Minibinder design review: a streptococcal PRD domain-containing protein

The target is a PRD domain-containing protein from a Streptococcus species, possibly represented here by a single domain.

Target sequence: MSRFHSPTIVNGETESSEVEETVKMTKIIQDITSIVRLYFSKEFDTESVYYYRFITHLKFFAQRIVSNTPFEGNEDDSLLDIIIKKYNKAYQCTEKIAEMIQKSYNFTLSDEEKMYLIIHVPRIMNASTK

Starting binder: QKKKKKRKRKISRIFDLLLYILYRIFLMIYRRLSKEYKEAKRRGDDREARRVERLLERLIKFYEWIEDRIVEIYLRLKHQ

Predicted complex (target, then binder):
């Protein structure tokens, strides 16, 4: 009597699940940073304050994406249009990031998550001109 | 060698947490400004709407200034 179906469904345990989560988070962060680098045709200064800050916040975003935990912020962000007008190029880059996240990870970034990216991308790219 | 790396990881986690808390505080203030702006636009109060816009600019600059200070301290500690 062969029992094929017992070992075919293995729920990840603590250690295996943590490694898998870390790999997924790293992939998401790499995908986002690749879009930023390609959009602005620049490399990051990985020793800069701005790089560390940006990567730290990308960890927060990636963790939410991996756990499929949507941001609970207010969807009605009346200030977003002001920010888009001021940081239009960063907005265009952020929309490419949002499109990729939706397509690759079936996750919708909130307006507030987009706002964060829009205000921080220009500062990284200004430091990266070096 | 291993003790030094463990200490650096703990320091990094502390600073990541500080940046997260600061981000959450920023979002609280941002959401309040968003409500004020929405109400001003509803009333057609352009003067109040422009006041909120100026506060938003100042909030963003101040928030980023604090983040920079926190990360600069972290980087100095990391390089010891």
């Amino acid at each position: 009597m062969s029992r094929f179906h017992s070992p075919t469904i293995v729920n990840g345990e603590t250690e295996s699940s943590e490694v898998e989560e870390t790999v997924k988070m790293t992939k998401i962060i790499q995908d986002i940073t690749s879009i930023v680098r390609l959009y602005f045709s620049k490399e990051f200064d990985t020793e800069s304050v701005y790089y560390y800050r940006f990567i730290t916040h990308l960890k927060f975003f990636a963790q939410r994406i991996v756990s499929n935990t949507p941001f609970e912020g207010n969807e009605d962000d009346s200030l977003l249009d002001i920010i888009i007008k001021k940081y239009n190029k960063a907005y265009q880059c952020t929309e490419k990031i949002a499109e990729m996240i939706q397509k690759s990870y079936n996750f919708t970034l909130s307006d507030e998550e987009k706002m964060y990216l829009i205000i921080h991308v220009p500062r990284i790219m200004n430091a990266s001109t070096k | 060698q291993k003790k030094k790396k463990k200490r650096k990881r703990k320091i990094s986690r502390i600073f990541d947490l500080l940046l997260y808390i600061l981000y959450r505080i920023f979002l609280m203030i941002y959401r309040r400004l968003s409500k004020e702006y929405k109400e001003a636009k509803r009333r057609g109060d352009d003067r109040e709407a422009r006041r909120v816009e100026r506060l938003l600019e100042r909030l963003i600059k101040f928030y980023e200034w604090i983040e920079d200070r926190i990360v600069e301290i972290y980087l100095r500690l990391k390089h010891q």

All structures and binding outcomes here are predictions, with no measurements behind them.

1. R31→K ranks about level with the starting binder. Lysine stays against target E112 but loses arginine's salt bridge, while binder Y23 gains hydrogen bonds to the target backbone. The salt bridge appears dispensable, or its loss is offset.

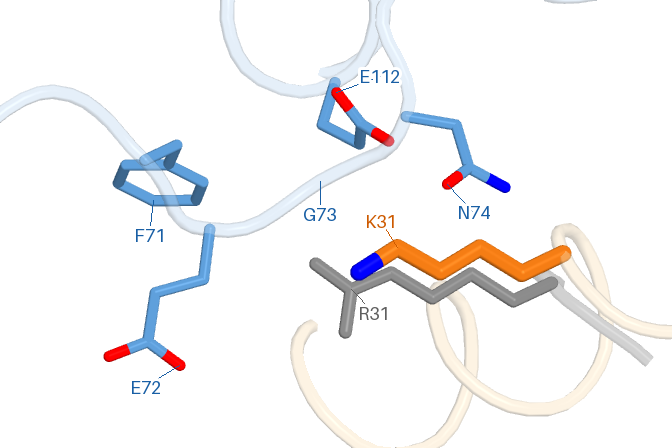
R31→K near target F71, G73 and E112, with the old side chain gray, the new one orange and target residues blue. In every panel, a dashed line is a polar contact in that particular model; the text counts only contacts that most of the models share.

2. L27→G + L75→R is disfavored by the calculation. Binder L27 rests against target F71 and E112, and binder L75 against target V49; the replacements hardly reach the target. Lost nonpolar contact is a likely cause, and glycine may also loosen the first helix, but the substitutions cannot be judged separately.

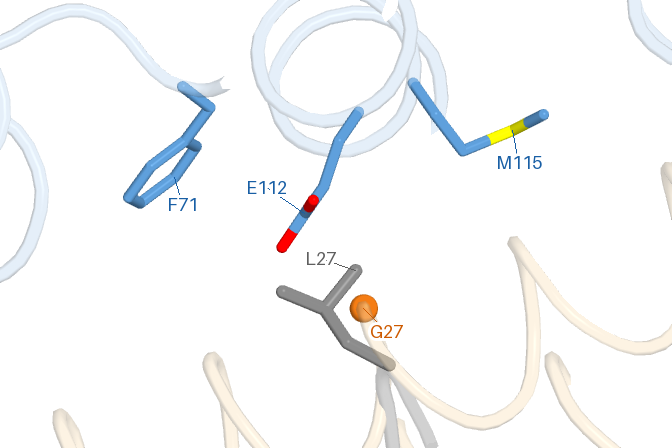
L27→G near target F71, E112 and M115.

3. F15→D + K38→R ranks worse. Binder F15 only grazes target Y52, and aspartate makes no lasting contact. Arginine keeps the charge of binder K38 but loses its salt bridge to target D76. Either substitution could be responsible, so the starting binder remains the running best.

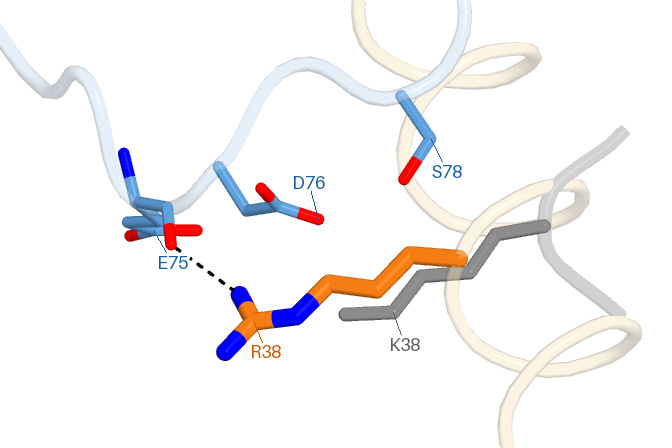
K38→R near target E75, D76 and S78.

4. E64→S leaves the ranking essentially unchanged. Serine trades glutamate's salt bridge to target R123 for a hydrogen bond, and the backbone bond to target R53 survives. Binder D68 also loses its bridge to R123, suggesting that this charge pairing is not decisive here.

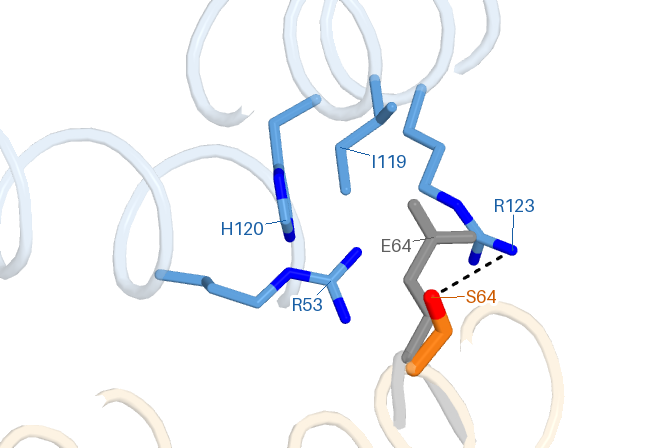
E64→S near target R53, H120 and R123.

5. E57→F is predicted to boost binding and becomes the running best. Glutamate forms a salt bridge with target K86, whereas phenylalanine lies against both K86 and target I82. Covering isoleucine and the hydrocarbon stem of lysine probably repays more than an exposed charge pair, which must compete with water.

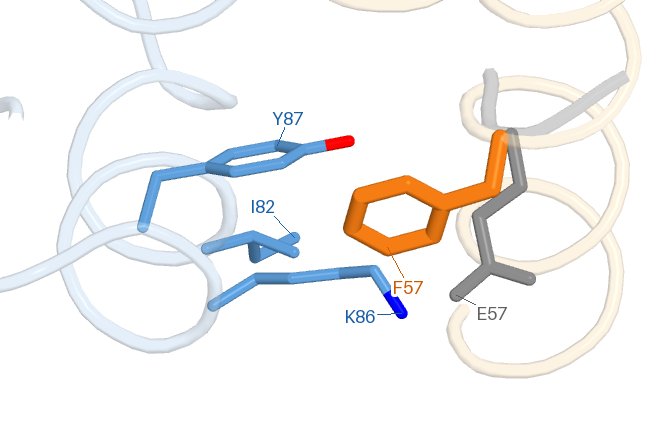
E57→F near target I82, K86 and Y87.

6. F57→V + Y74→W ranks worse than the running best. Valine is also nonpolar, but seems too short to reach target I82 and K86. Tryptophan keeps tyrosine's contact with target Y52 and adds target V49. Losing the F57 contacts is a plausible explanation, although tryptophan may carry its own cost.

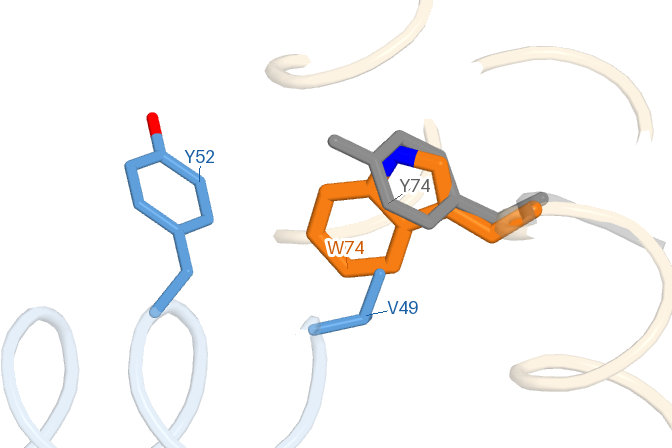
Y74→W near target V49 and Y52, with the old binder laid onto the new pose.

7. R24→K makes no clear difference to the calculation. Binder R24 only brushes target F71, and lysine has no persistent partner. With the charge preserved, there is apparently little to gain or lose.

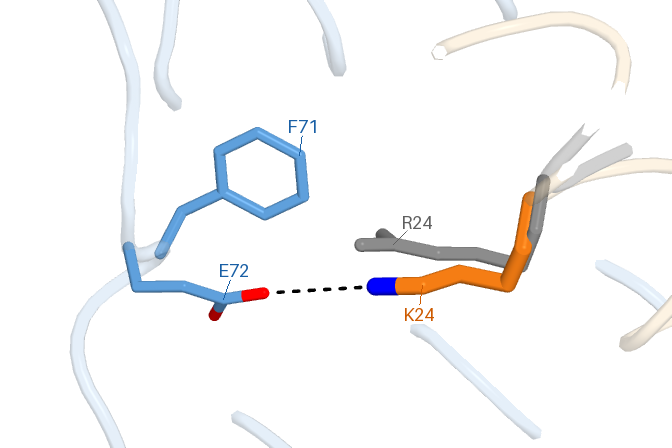
R24→K near target F71 and E72.

8. L19→I ranks alongside the running best. The branched side chain keeps target T56 but leaves target Y52 for H57 and F60, while binder D16 loses its hold on Y52 and T56. The contacts seem to be redistributed without net benefit.

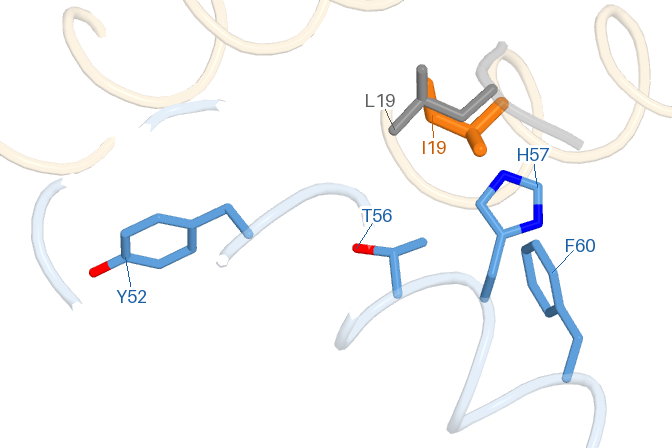
L19→I near target Y52, T56, H57 and F60.

9. Y74→E is favored by the calculation and joins F57 in the running best. Tyrosine leans on target Y52, but glutamate has no consistent contact in this model. Elsewhere, binder L19 reaches target R53 and binder Y23 hydrogen-bonds to the backbone of target E112 and Y116, while binder D16 loses contacts. Removing the ring may let the helices settle differently, but similar shifts accompany mutant 6, so the contacts do not explain the gain well.

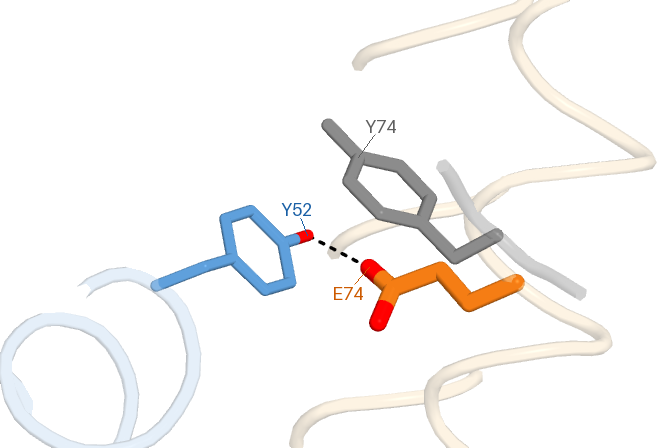
Y74→E near target Y52.

10. L27→F + V71→L ranks better, and both substitutions are carried forward. Binder position 27, by now touching only target E112, extends to target D111 and M115. On the second helix, leucine keeps valine's contact with target V49 and adds target R53. Binder R24 also takes over the salt bridge to E112 from binder R31. Larger nonpolar side chains probably fill both sites more fully, though neither can be credited alone.

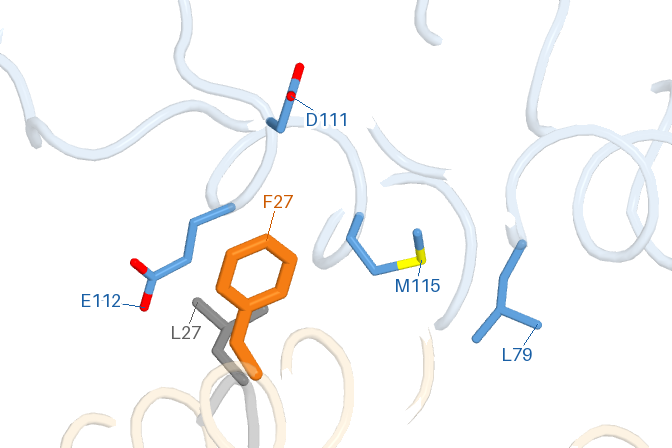
L27→F near target L79, D111, E112 and M115.

11. S34→A is neither favored nor disfavored. Binder S34, which hydrogen-bonds to target S78 in the starting design, now merely skims target D77 and S78. Alanine touches target L80 instead, so the hydroxyl seems unnecessary in this pose.

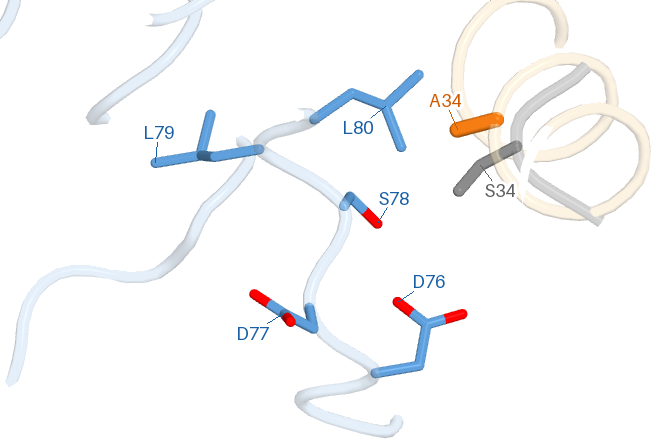
S34→A near target D77, S78 and L80.

12. D16→N + Y23→F ranks about the same. Asparagine stays against target T56 but gives up the salt bridge to target R53. Phenylalanine loses tyrosine's hydrogen bonds to the backbone of target E112 and Y116, yet still contacts both and adds target M115. The ring may matter more than its hydroxyl, although the two substitutions could mask each other.

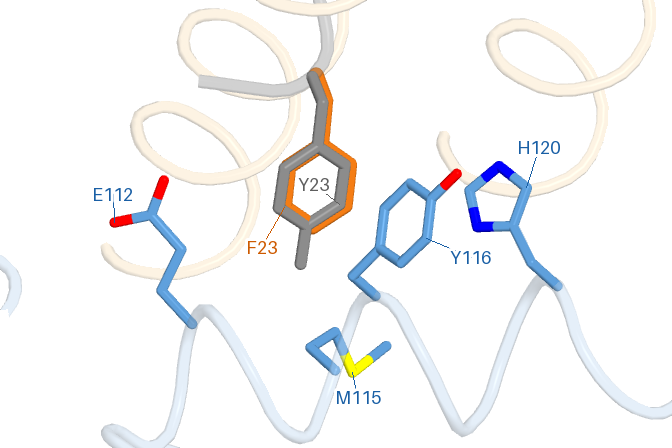
Y23→F near target E112, M115, Y116 and H120.

13. R24→K again has no clear effect on predicted binding. Unlike in mutant 7, binder R24 now has a salt bridge to target E112. Lysine preserves it and lies against the same residue, so either positive side chain appears to serve.

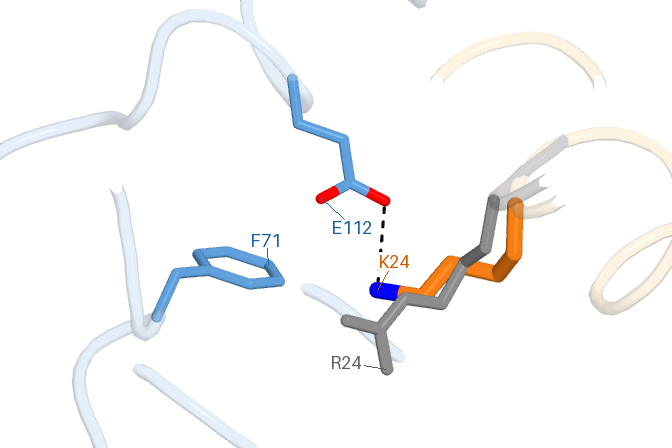
R24→K near target F71 and E112.

14. Y23→W + R24→F ties with the running best. Tryptophan loses tyrosine's backbone hydrogen bonds but bonds to target E112 and spreads onto target H57, M115, I119 and H120. Phenylalanine exchanges the E112 salt bridge for contact with target F71 and E112. The broader coverage may simply balance the lost polar interactions.

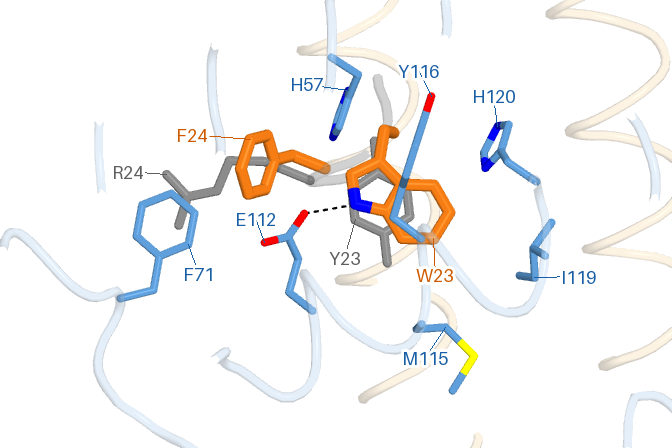
Y23→W + R24→F near target H57, F71, E112, M115, Y116, I119 and H120.

15. S12→K + Y23→W brings no clear change in rank. Lysine rests against target Y52 in place of serine's hydrogen bond. Tryptophan again reaches target M115, I119 and H120, while binder F27 loses target D111. In neither pairing does the larger ring bring a predicted advantage.

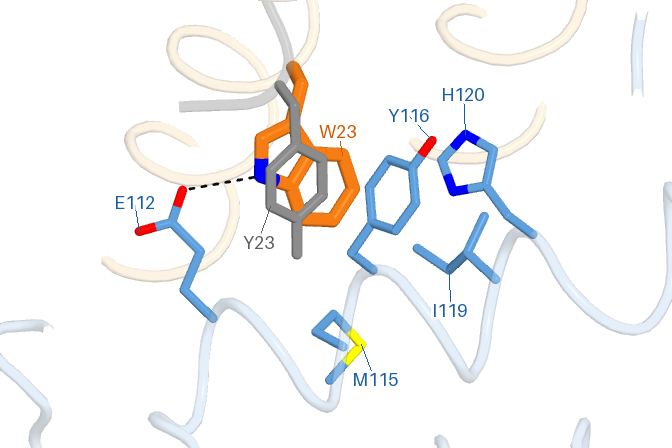
Y23→W near target E112, M115, Y116, I119 and H120.

16. L56→K is predicted to diminish binding. Binder L56 makes only slight contact with target I82, whereas lysine lies against it and hydrogen-bonds to the backbone of target S78. However, binder Y30 loses target I83 and binder Y37 loses I82. A charge beside this nonpolar patch probably disturbs the neighboring rings, at a cost the new bonds do not cover.

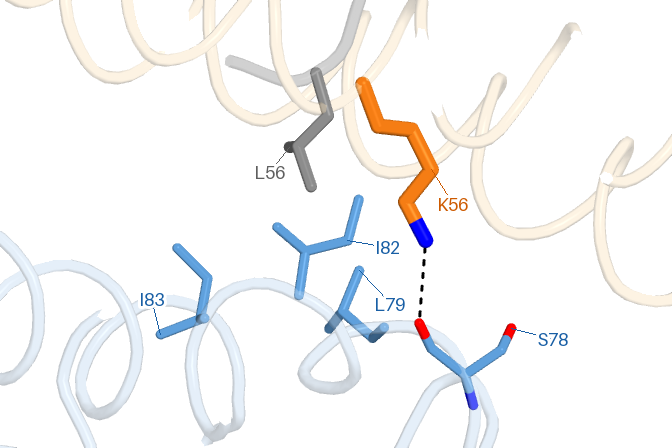
L56→K near target S78, L79, I82 and I83.

17. R31→K once more ranks level with the running best. Binder R31 now only skirts target G73, and lysine finds no regular partner. As in mutant 1, the position seems indifferent to which positive residue it holds.

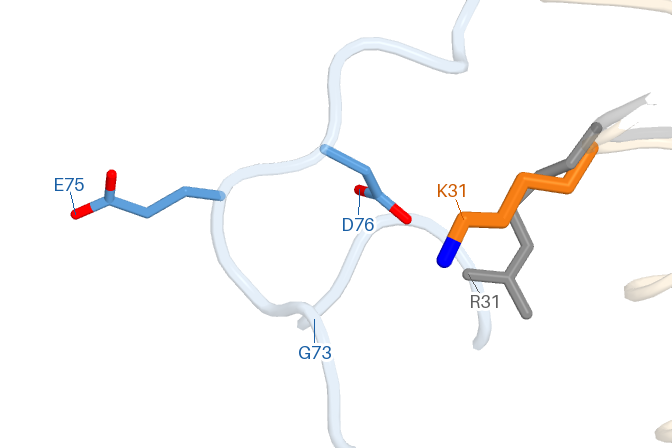
R31→K near target G73, E75 and D76.

18. E64→L leaves predicted binding about where it was. Binder E64 now touches target R123 without a salt bridge; leucine keeps that contact and adds target H120. Together with mutant 4, this suggests that position 64 tolerates quite different chemistries.

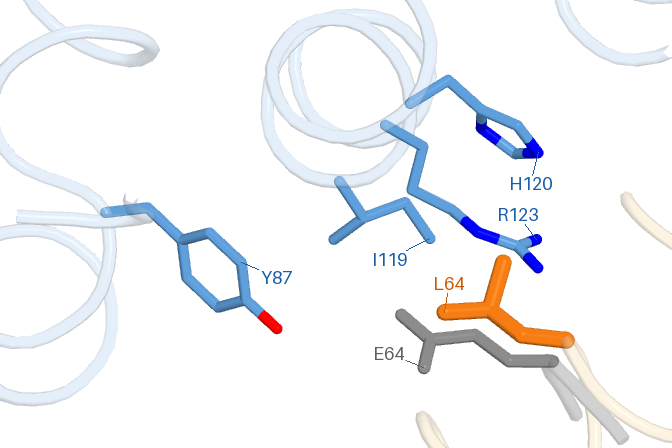
E64→L near target Y87, H120 and R123.

The best design overall is mutant 10, carrying L27→F + E57→F + V71→L + Y74→E. It ranks far better than the starting binder, and its interface is predicted with confidence.

Final binder: QKKKKKRKRKISRIFDLLLYILYRIFFMIYRRLSKEYKEAKRRGDDREARRVERLLFRLIKFYEWIEDRILEIELRLKHQ

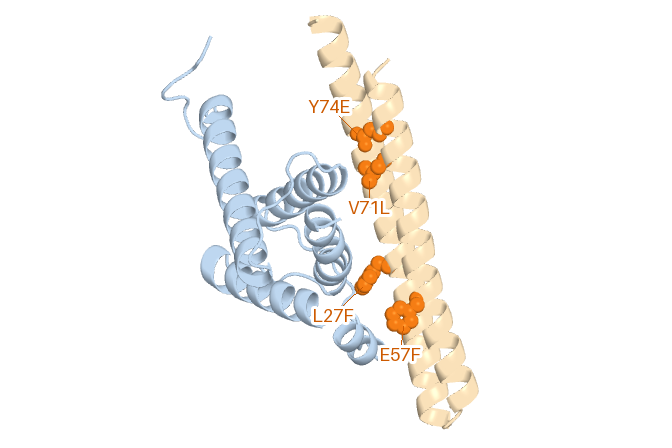
The final complex, with the target pale blue, the binder pale orange and side chains that differ from the start as orange spheres.

The predictions favor large nonpolar side chains on the target's helical surfaces. Target I82, I83 and K86 are covered by binder Y30, Y37 and F57, and the ring at 57 is the best-explained single gain. Around target E112, M115, Y116 and I119 sit binder Y23, F26 and F27, with other aromatic rings apparently tolerated at 23. Target V49 meets binder L71 and L75. F27 and L71 are favored as a pair.

Acidic binder residues complement the target's arginines in the final model: D16 and E74 pair with target R53, and E67 and D68 with target R123. Glutamate is favored over tyrosine at 74, though its salt bridge shows only in the final design. Binder Y20 and Y63 add rings against target F60 and H120 respectively, but neither is varied here. Binder positions 19, 24, 31, 34 and 64 accept the substitutions tried without improving.

The calculation argues most directly against lysine at binder position 56, where leucine ranks better. With less certainty, because each comes from a double mutant, it disfavors shrinking 27 or 57, placing a charge at 15 or 75, arginine at 38 and tryptophan at 74. Added contacts alone do not reliably improve predicted binding, and they should not come at the expense of the rings covering target I82 and I83.